# A minibinder against a Eubacteriales SnoaL-like domain-containing protein

The binder covered a mostly helical surface of this SnoaL-like protein, where alanines and larger hydrophobic side chains lay among polar and acidic ones. All structures and effects on binding were computed, not measured.

Target: MWIGKNVKPESFAKAFFDAVAAQDAAALIGFFTPDASVRWHCTNECFTAAQYVLANCEYPGDWASEVEHVHSLEEQDLIITVARVWLRQEGRSFHVTSFFHMEGAQITSLDEYWGDDGDAPKWRQDMNIGAPIK

Starting binder, 69 residues: MSEKSKKLIKAMDRAAVRLKAEVEEVIMNLDDASEEEKKELFRINDLFFKNYLKAKEKLVEELEKEEEQ

Computed backbone of the complex, before any changes:
């Protein structure tokens, strides 16, 4: 559980995505204010905090996460992150960009943009443009 | 704590969150309630969930004591 006014954005992001990967329902729900909402824009879904926790924790697997970027706009009570979330034993991997609207140490709304990691589409591969990032 | 006990606790947490979510759905569909009234109902529902967490803490303590014997 995160407490206090001087939230370090990197520590918050790590704690949050650790709970996501661990599928720790009690820890996850504790990040949110009671009336918080979560929006998954790529699937047009809006959840309450508890519904979001179910969506996260009901998906089976041994998940891992890594927070790649953290940005804070303190004057707007906003933390922006990019994290990678993947199955340890399978090839499923995702990047998620998350906009955390904060009230103190708690989330009042969360906007997320999930993308499957994978190969570029064939038509673009055939153009021979775009070097690999890694 | 034993794997059976950990599995039980995880299942209980998920059931409690599911109940919380079902009540939230009912609250959101109250056509006669103002935004302020719905906000208060969300806070009350959250209180019930917090009481679950307190009860679960005592259960975990009891399970750990039994496993030491």
């Amino acid at each position: 559980m995160w407490i206090g006014k001087n939230v370090k954005p990197e520590s918050f992001a790590k704690a949050f995505f650790d709970a996501v990967a661990a599928q720790d329902a009690a820890a996850l729900i504790g990040f949110f204010t009671p009336d918080a909402s979560v929006r998954w824009h790529c699937t047009n879904e809006c959840f309450t905090a508890a519904q979001y926790v179910l969506a996260n924790c009901e998906y089976p697997g041994d998940w891992a996460s890594e927070v790649e970027h953290v940005h804070s706009l303190e004057e707007q009570d906003l933390i922006i992150t990019v994290a990678r979330v993947w199955l340890r034993q399978e090839g499923r991997s995702f990047h998620v960009t998350s906009f955390f609207h904060m009230e103190g140490a708690q989330i009042t709304s969360l906007d997320e943009y999930w993308g499957d990691d994978g190969d570029a589409p064939k038509w673009r591969q055939d153009m021979n443009i775009g070097a690999p990032i890694k | 704590m034993s794997e059976k006990s950990k599995k039980l606790i995880k299942a209980m947490d998920r059931a409690a969150v599911r109940l919380k979510a079902e009540v939230e759905e009912v609250i959101m569909n109250l056509d006669d309630a103002s935004e302020e009234e719905k906000k208060e109902l969300f806070r009350i529902n959250d209180l019930f969930f917090k009481n679950y967490l307190k009860a679960k803490e005592k259960l975990v303590e009891e399970l750990e004591k039994e496993e030491e014997q």

The binder's first helix crossed target T48, A50, Q51, V53, L54, C57 and E58, while its second reached target I29 and the loop at P34 and D35. Each variant was compared with its parent, the best design at the time. Substituted positions are always the binder's.

## The middle of the interface and its flanks

The variant with K to M at position 20 was predicted to bind far more avidly than the starting design. Lysine had rested on target A50, whereas methionine reached target I29, and binder F49 gained contact with target A26. An uncharged, greasy side chain probably suited this nonpolar patch better. This variant became the parent.

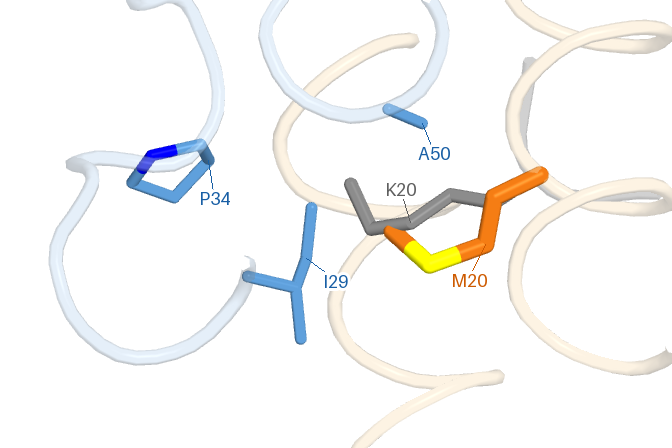
K to M at position 20 near target I29, P34 and A50, with the old side chain gray, the new one orange and target residues blue. In every panel, a dashed line is a polar contact in that particular model; the text counts only contacts that most of the models share.

With A to E at position 21, F to Q at 42 and D to E at 46, predicted binding suffered badly. The original residues had touched target A50, Q51 and L54 from the first helix, and P34, D35 and T48 from the second. The variant could not be placed reliably, leaving the cause unresolved, and was dropped.

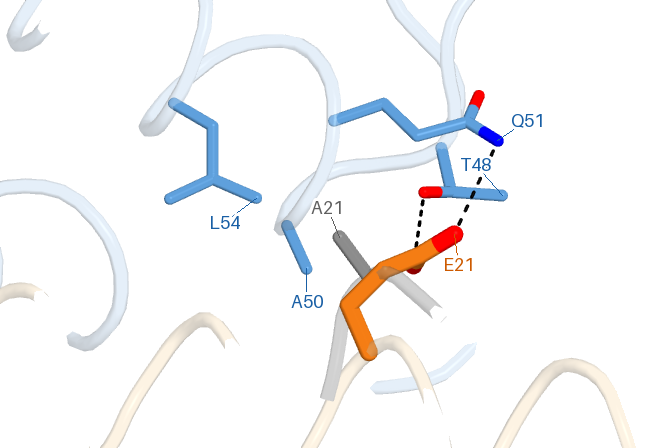
A to E at position 21, near target T48, A50, Q51 and L54.

With D to N at position 13 introduced, computed affinity fell. The substitution removed a negative charge near target D24, but asparagine only grazed target A26, where aspartate had packed, and binder F49 lost A26 too. That packing may have outweighed the repulsion, and aspartate stayed.

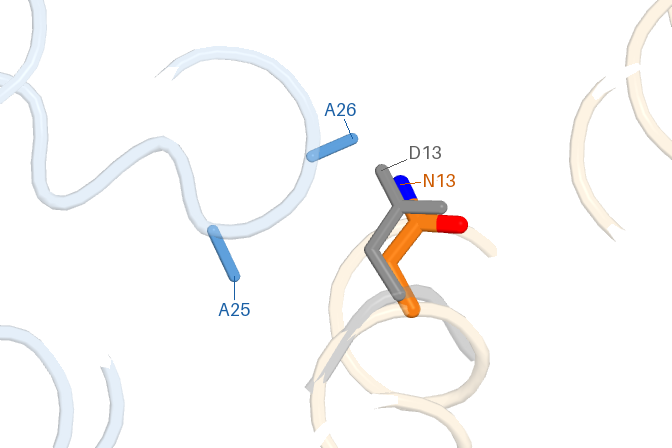
D to N at position 13, beside target A25 and A26.

Following R to D at position 14, F to D at 49 and K to H at 56, the modelled complex was far less stable. In the parent, R14 had hydrogen-bonded to the backbone of target C57, F49 had covered target A26 and I29, and K56 had brushed A26. No dependable binding arrangement emerged. Aspartate seemed ill suited to that nonpolar surface, but no substitution could be singled out, and none was kept.

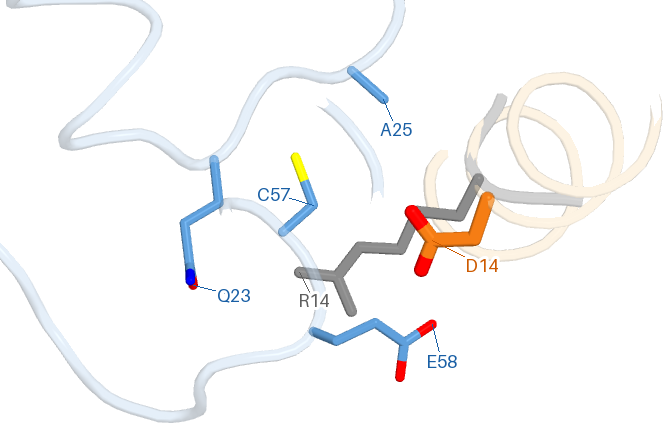
R to D at position 14, near target Q23, A25, C57 and E58.

## The T48 region and the P34 loop

The variant with E to Q at position 24 was expected to bind about as tightly as the parent. Glutamine preserved the hydrogen bonds to target T48 and the backbone of target A50, suggesting that they needed no charge. The parent was retained.

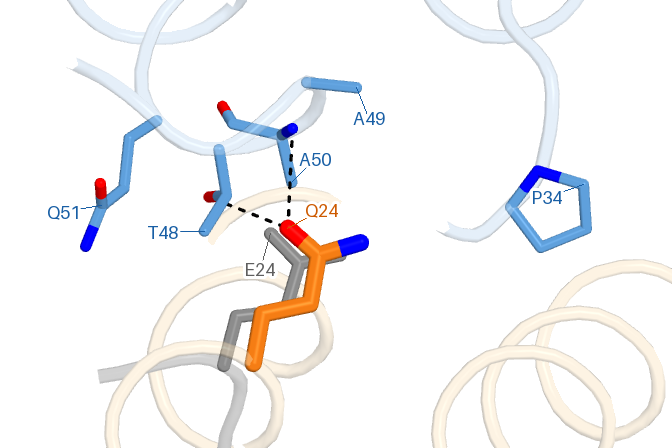
E to Q at position 24, beside target T48, A49, A50 and Q51.

The variant with F to L at position 42 was predicted to bind less avidly. Phenylalanine had lain against target D35 and T48, but leucine made no lasting contact, perhaps lacking the ring's reach. Binder A21 and E25 also lost target Q51, and phenylalanine stayed.

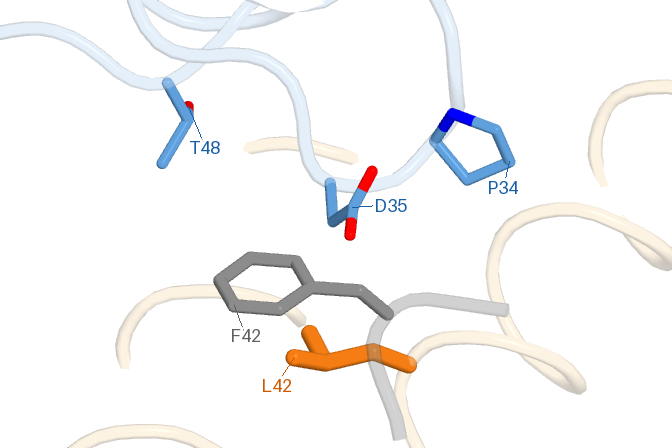
F to L at position 42, near target P34, D35 and T48.

## From the C57 end back along the interface

With R to M at position 14, predicted binding improved. Methionine gave up arginine's hydrogen bond to the backbone of target C57 but packed against both C57 and E58. Binder V17 also gained target I29, and binder F42 gained target P34. Flexible nonpolar packing apparently more than repaid the lost bond, and this became the parent.

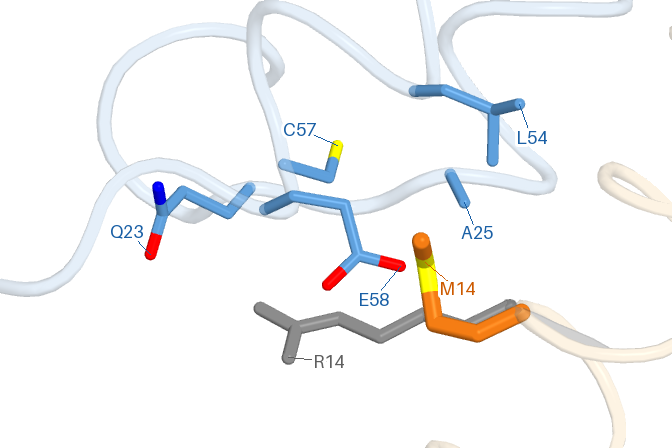
R to M at position 14, near target L54, C57 and E58.

Once M to R at position 20, A to L at 21 and K to I at 56 were introduced, computed affinity fell sharply. Arginine still touched target I29, leucine lost alanine's contact with target L54, and isoleucine had no stable contact. Hydrogen bonds from binder E24 to the target A50 backbone and from binder E25 to target Q51 disappeared. Added charge or bulk may have unseated the helix, and the set was discarded.

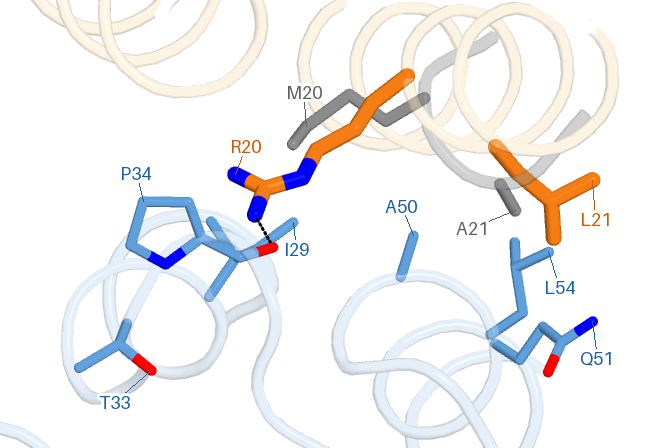
A to L at position 21 and M to R at 20, near target I29, A50, Q51 and L54.

Following E to Q at position 24, now in the parent carrying M14, the modelled complex was equally stable. The hydrogen bonds to target T48 and A50 again survived, although packing against A50 passed from this residue to binder M20. Glutamate was kept.

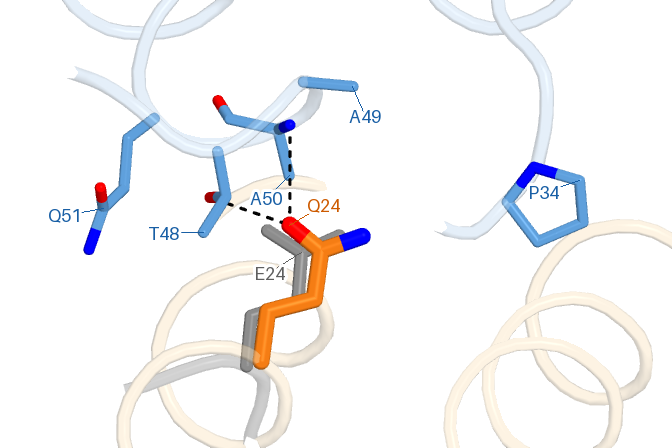
E to Q at position 24 in the M14 background, beside target T48, A50 and Q51.

The variant with F to M at position 42 was expected to bind less tightly and was set aside. Like leucine, methionine held no steady contact, whereas the parent's ring covered target P34 and D35. Hydrophobicity alone seemed insufficient at this loop.

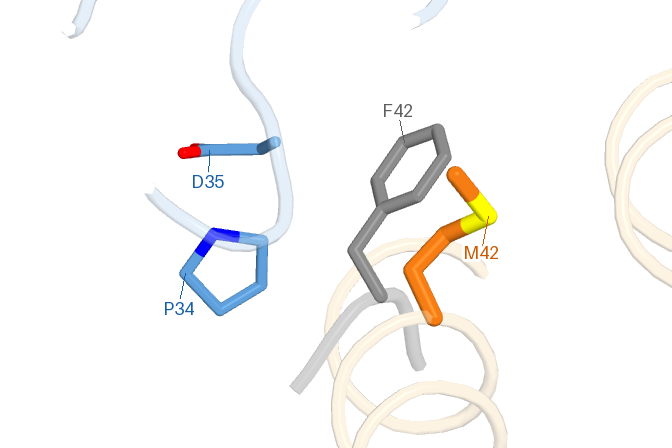
F to M at position 42, beside target P34 and D35.

## Along the second helix and across to the first

The variant with A to G at position 55 was predicted to bind about as well as the parent. Neither residue engaged the target, and glycine's usual cost to a helix was not evident. Alanine stayed.

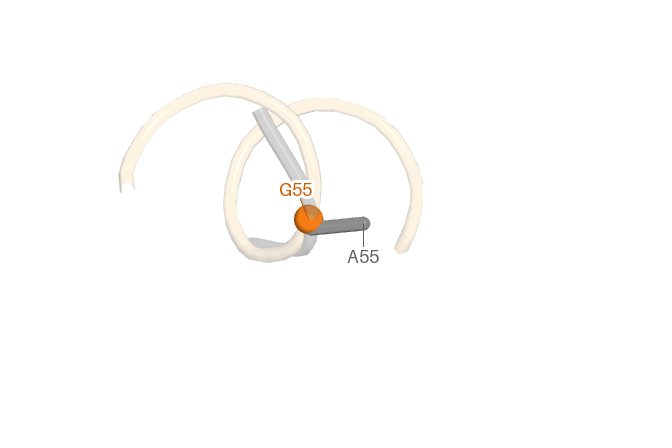
A to G at position 55, with no target residue close enough to draw.

With L to V at position 59, predicted binding was essentially unaffected. Neither side chain made sustained contact with the target, which probably explained the tolerance. The parent stood.

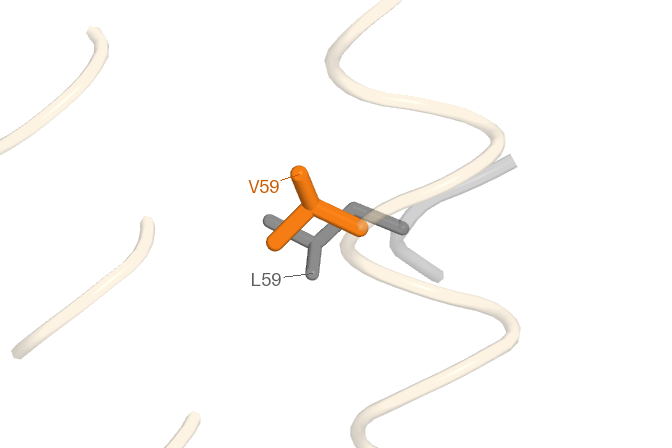
L to V at position 59, with no target residue within drawing range.

After V to I at position 17, F to P at 42 and K to F at 56 were introduced, computed affinity fell steeply. Isoleucine added target A25 to valine's contacts with I29, A50, V53 and L54, but binder M20 lost I29. Proline still touched target P34 and D35, while F56 lost lysine's faint contact with target A26. Proline may have strained the second helix, though its effect was not isolated. None was carried forward.

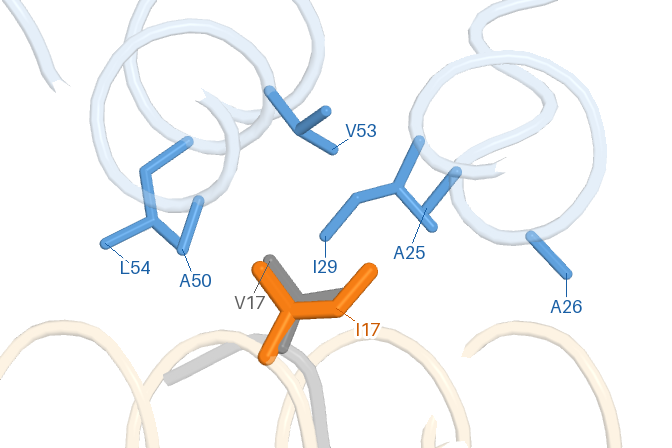
V to I at position 17, among target A25, I29, A50, V53 and L54.

Following E to A at position 57, the modelled complex was about equally stable. Neither residue had a regular target partner, and the other contacts were unchanged, as was the parent.

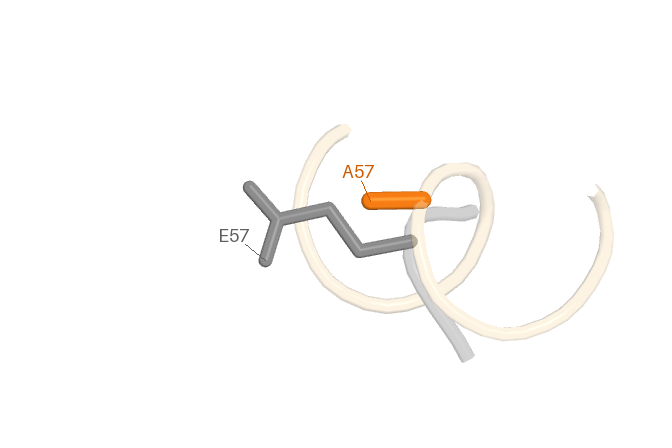
E to A at position 57, with no target residue near enough to show.

## The E58 and Q51 edges

The variant with M to F at position 14, E to N at 25 and F to Y at 42 was expected to bind less tightly and was not kept. F14 touched target C57 but lost E58, while N25 still hydrogen-bonded to target Q51 and Y42 still covered target P34 and D35. Binder E24 lost its bond to the target A50 backbone, but that had also happened in neutral variants, so the contacts gave no clear cause.

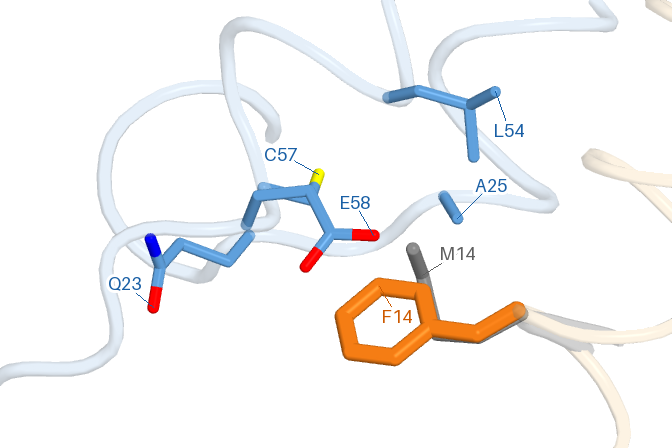
M to F at position 14, near target L54, C57 and E58.

The variant with R to H at position 18, E to K at 25 and M to E at 28 was predicted to bind less avidly. Histidine stayed on target L54 but replaced the salt bridge to target E58 with a hydrogen bond. K25 lost the hydrogen bond to target Q51, and E28 only skimmed target T48, where methionine had packed. Any of these could have contributed, and the parent was retained.

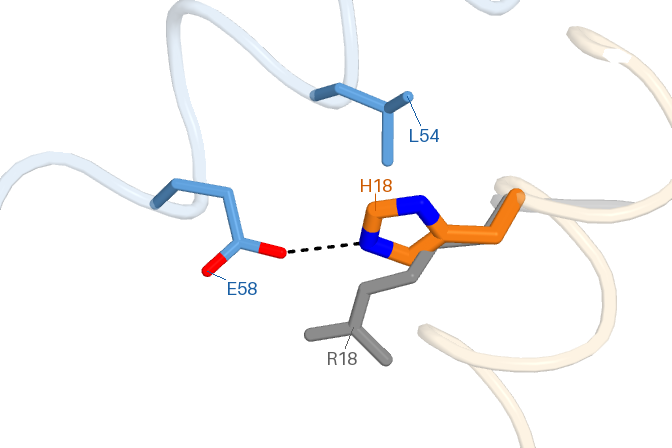
R to H at position 18, beside target L54 and E58.

With M to I at position 28, D to G at 32 and E to K at 61, predicted binding improved. Isoleucine packed on target T48 as methionine had, and binder M20 added target A50. Positions 32, in the binder's loop, and 61 had no steady target contact before or after. Loop flexibility or reduced negative charge might have helped, but the contacts did not settle the credit. All three were kept.

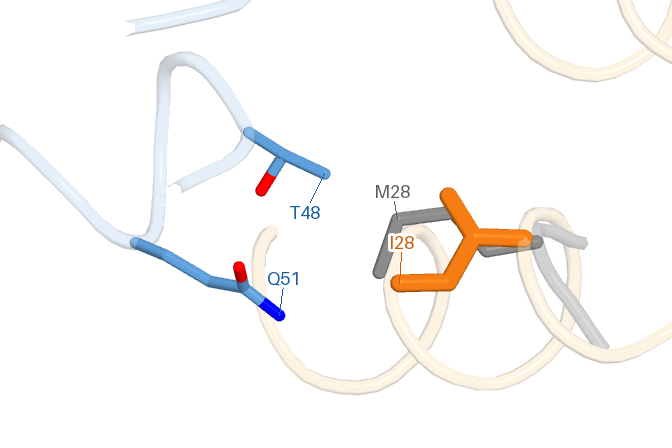
M to I at position 28, beside target T48 and Q51.

## The resulting interface

That last variant was the best overall, with a confidently modelled interface and far stronger predicted binding than the start. It carried M14, M20, I28, G32 and K61.

Final binder: MSEKSKKLIKAMDMAAVRLMAEVEEVIINLDGASEEEKKELFRINDLFFKNYLKAKEKLVKELEKEEEQ

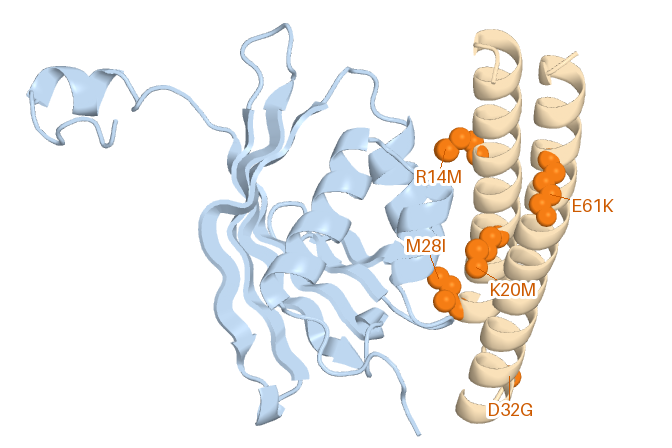
The whole final complex, with the target pale blue, the binder pale orange and side chains that differ from the start as orange spheres.

The predictions favored a nonpolar face on the binder's first helix, with methionine at 20 against target I29 and A50, and methionine at 14 against target C57 and E58. Single substitutions supported both, as they did phenylalanine at 42 over the target's P34 loop and aspartate at 13 despite nearby target D24. Binder position 24 accepted either glutamate or glutamine for hydrogen bonding to target T48 and A50.

Less direct evidence favored keeping binder V17 and A21 small against target A50 and L54, F49 over target A26 and I29, and a hydrophobic residue at 28 on target T48. At the edges, the favored design paired binder R18 with target E58, binder E25 with target Q51, and binder K39 with target D35. Binder positions 55, 57 and 59 tolerated the substitutions tried.

The predictions argued against leucine or methionine at binder position 42 and asparagine at 13. More tentatively, they discouraged proline within the second helix and charged side chains at 20, 21 or 49, facing the target's nonpolar center.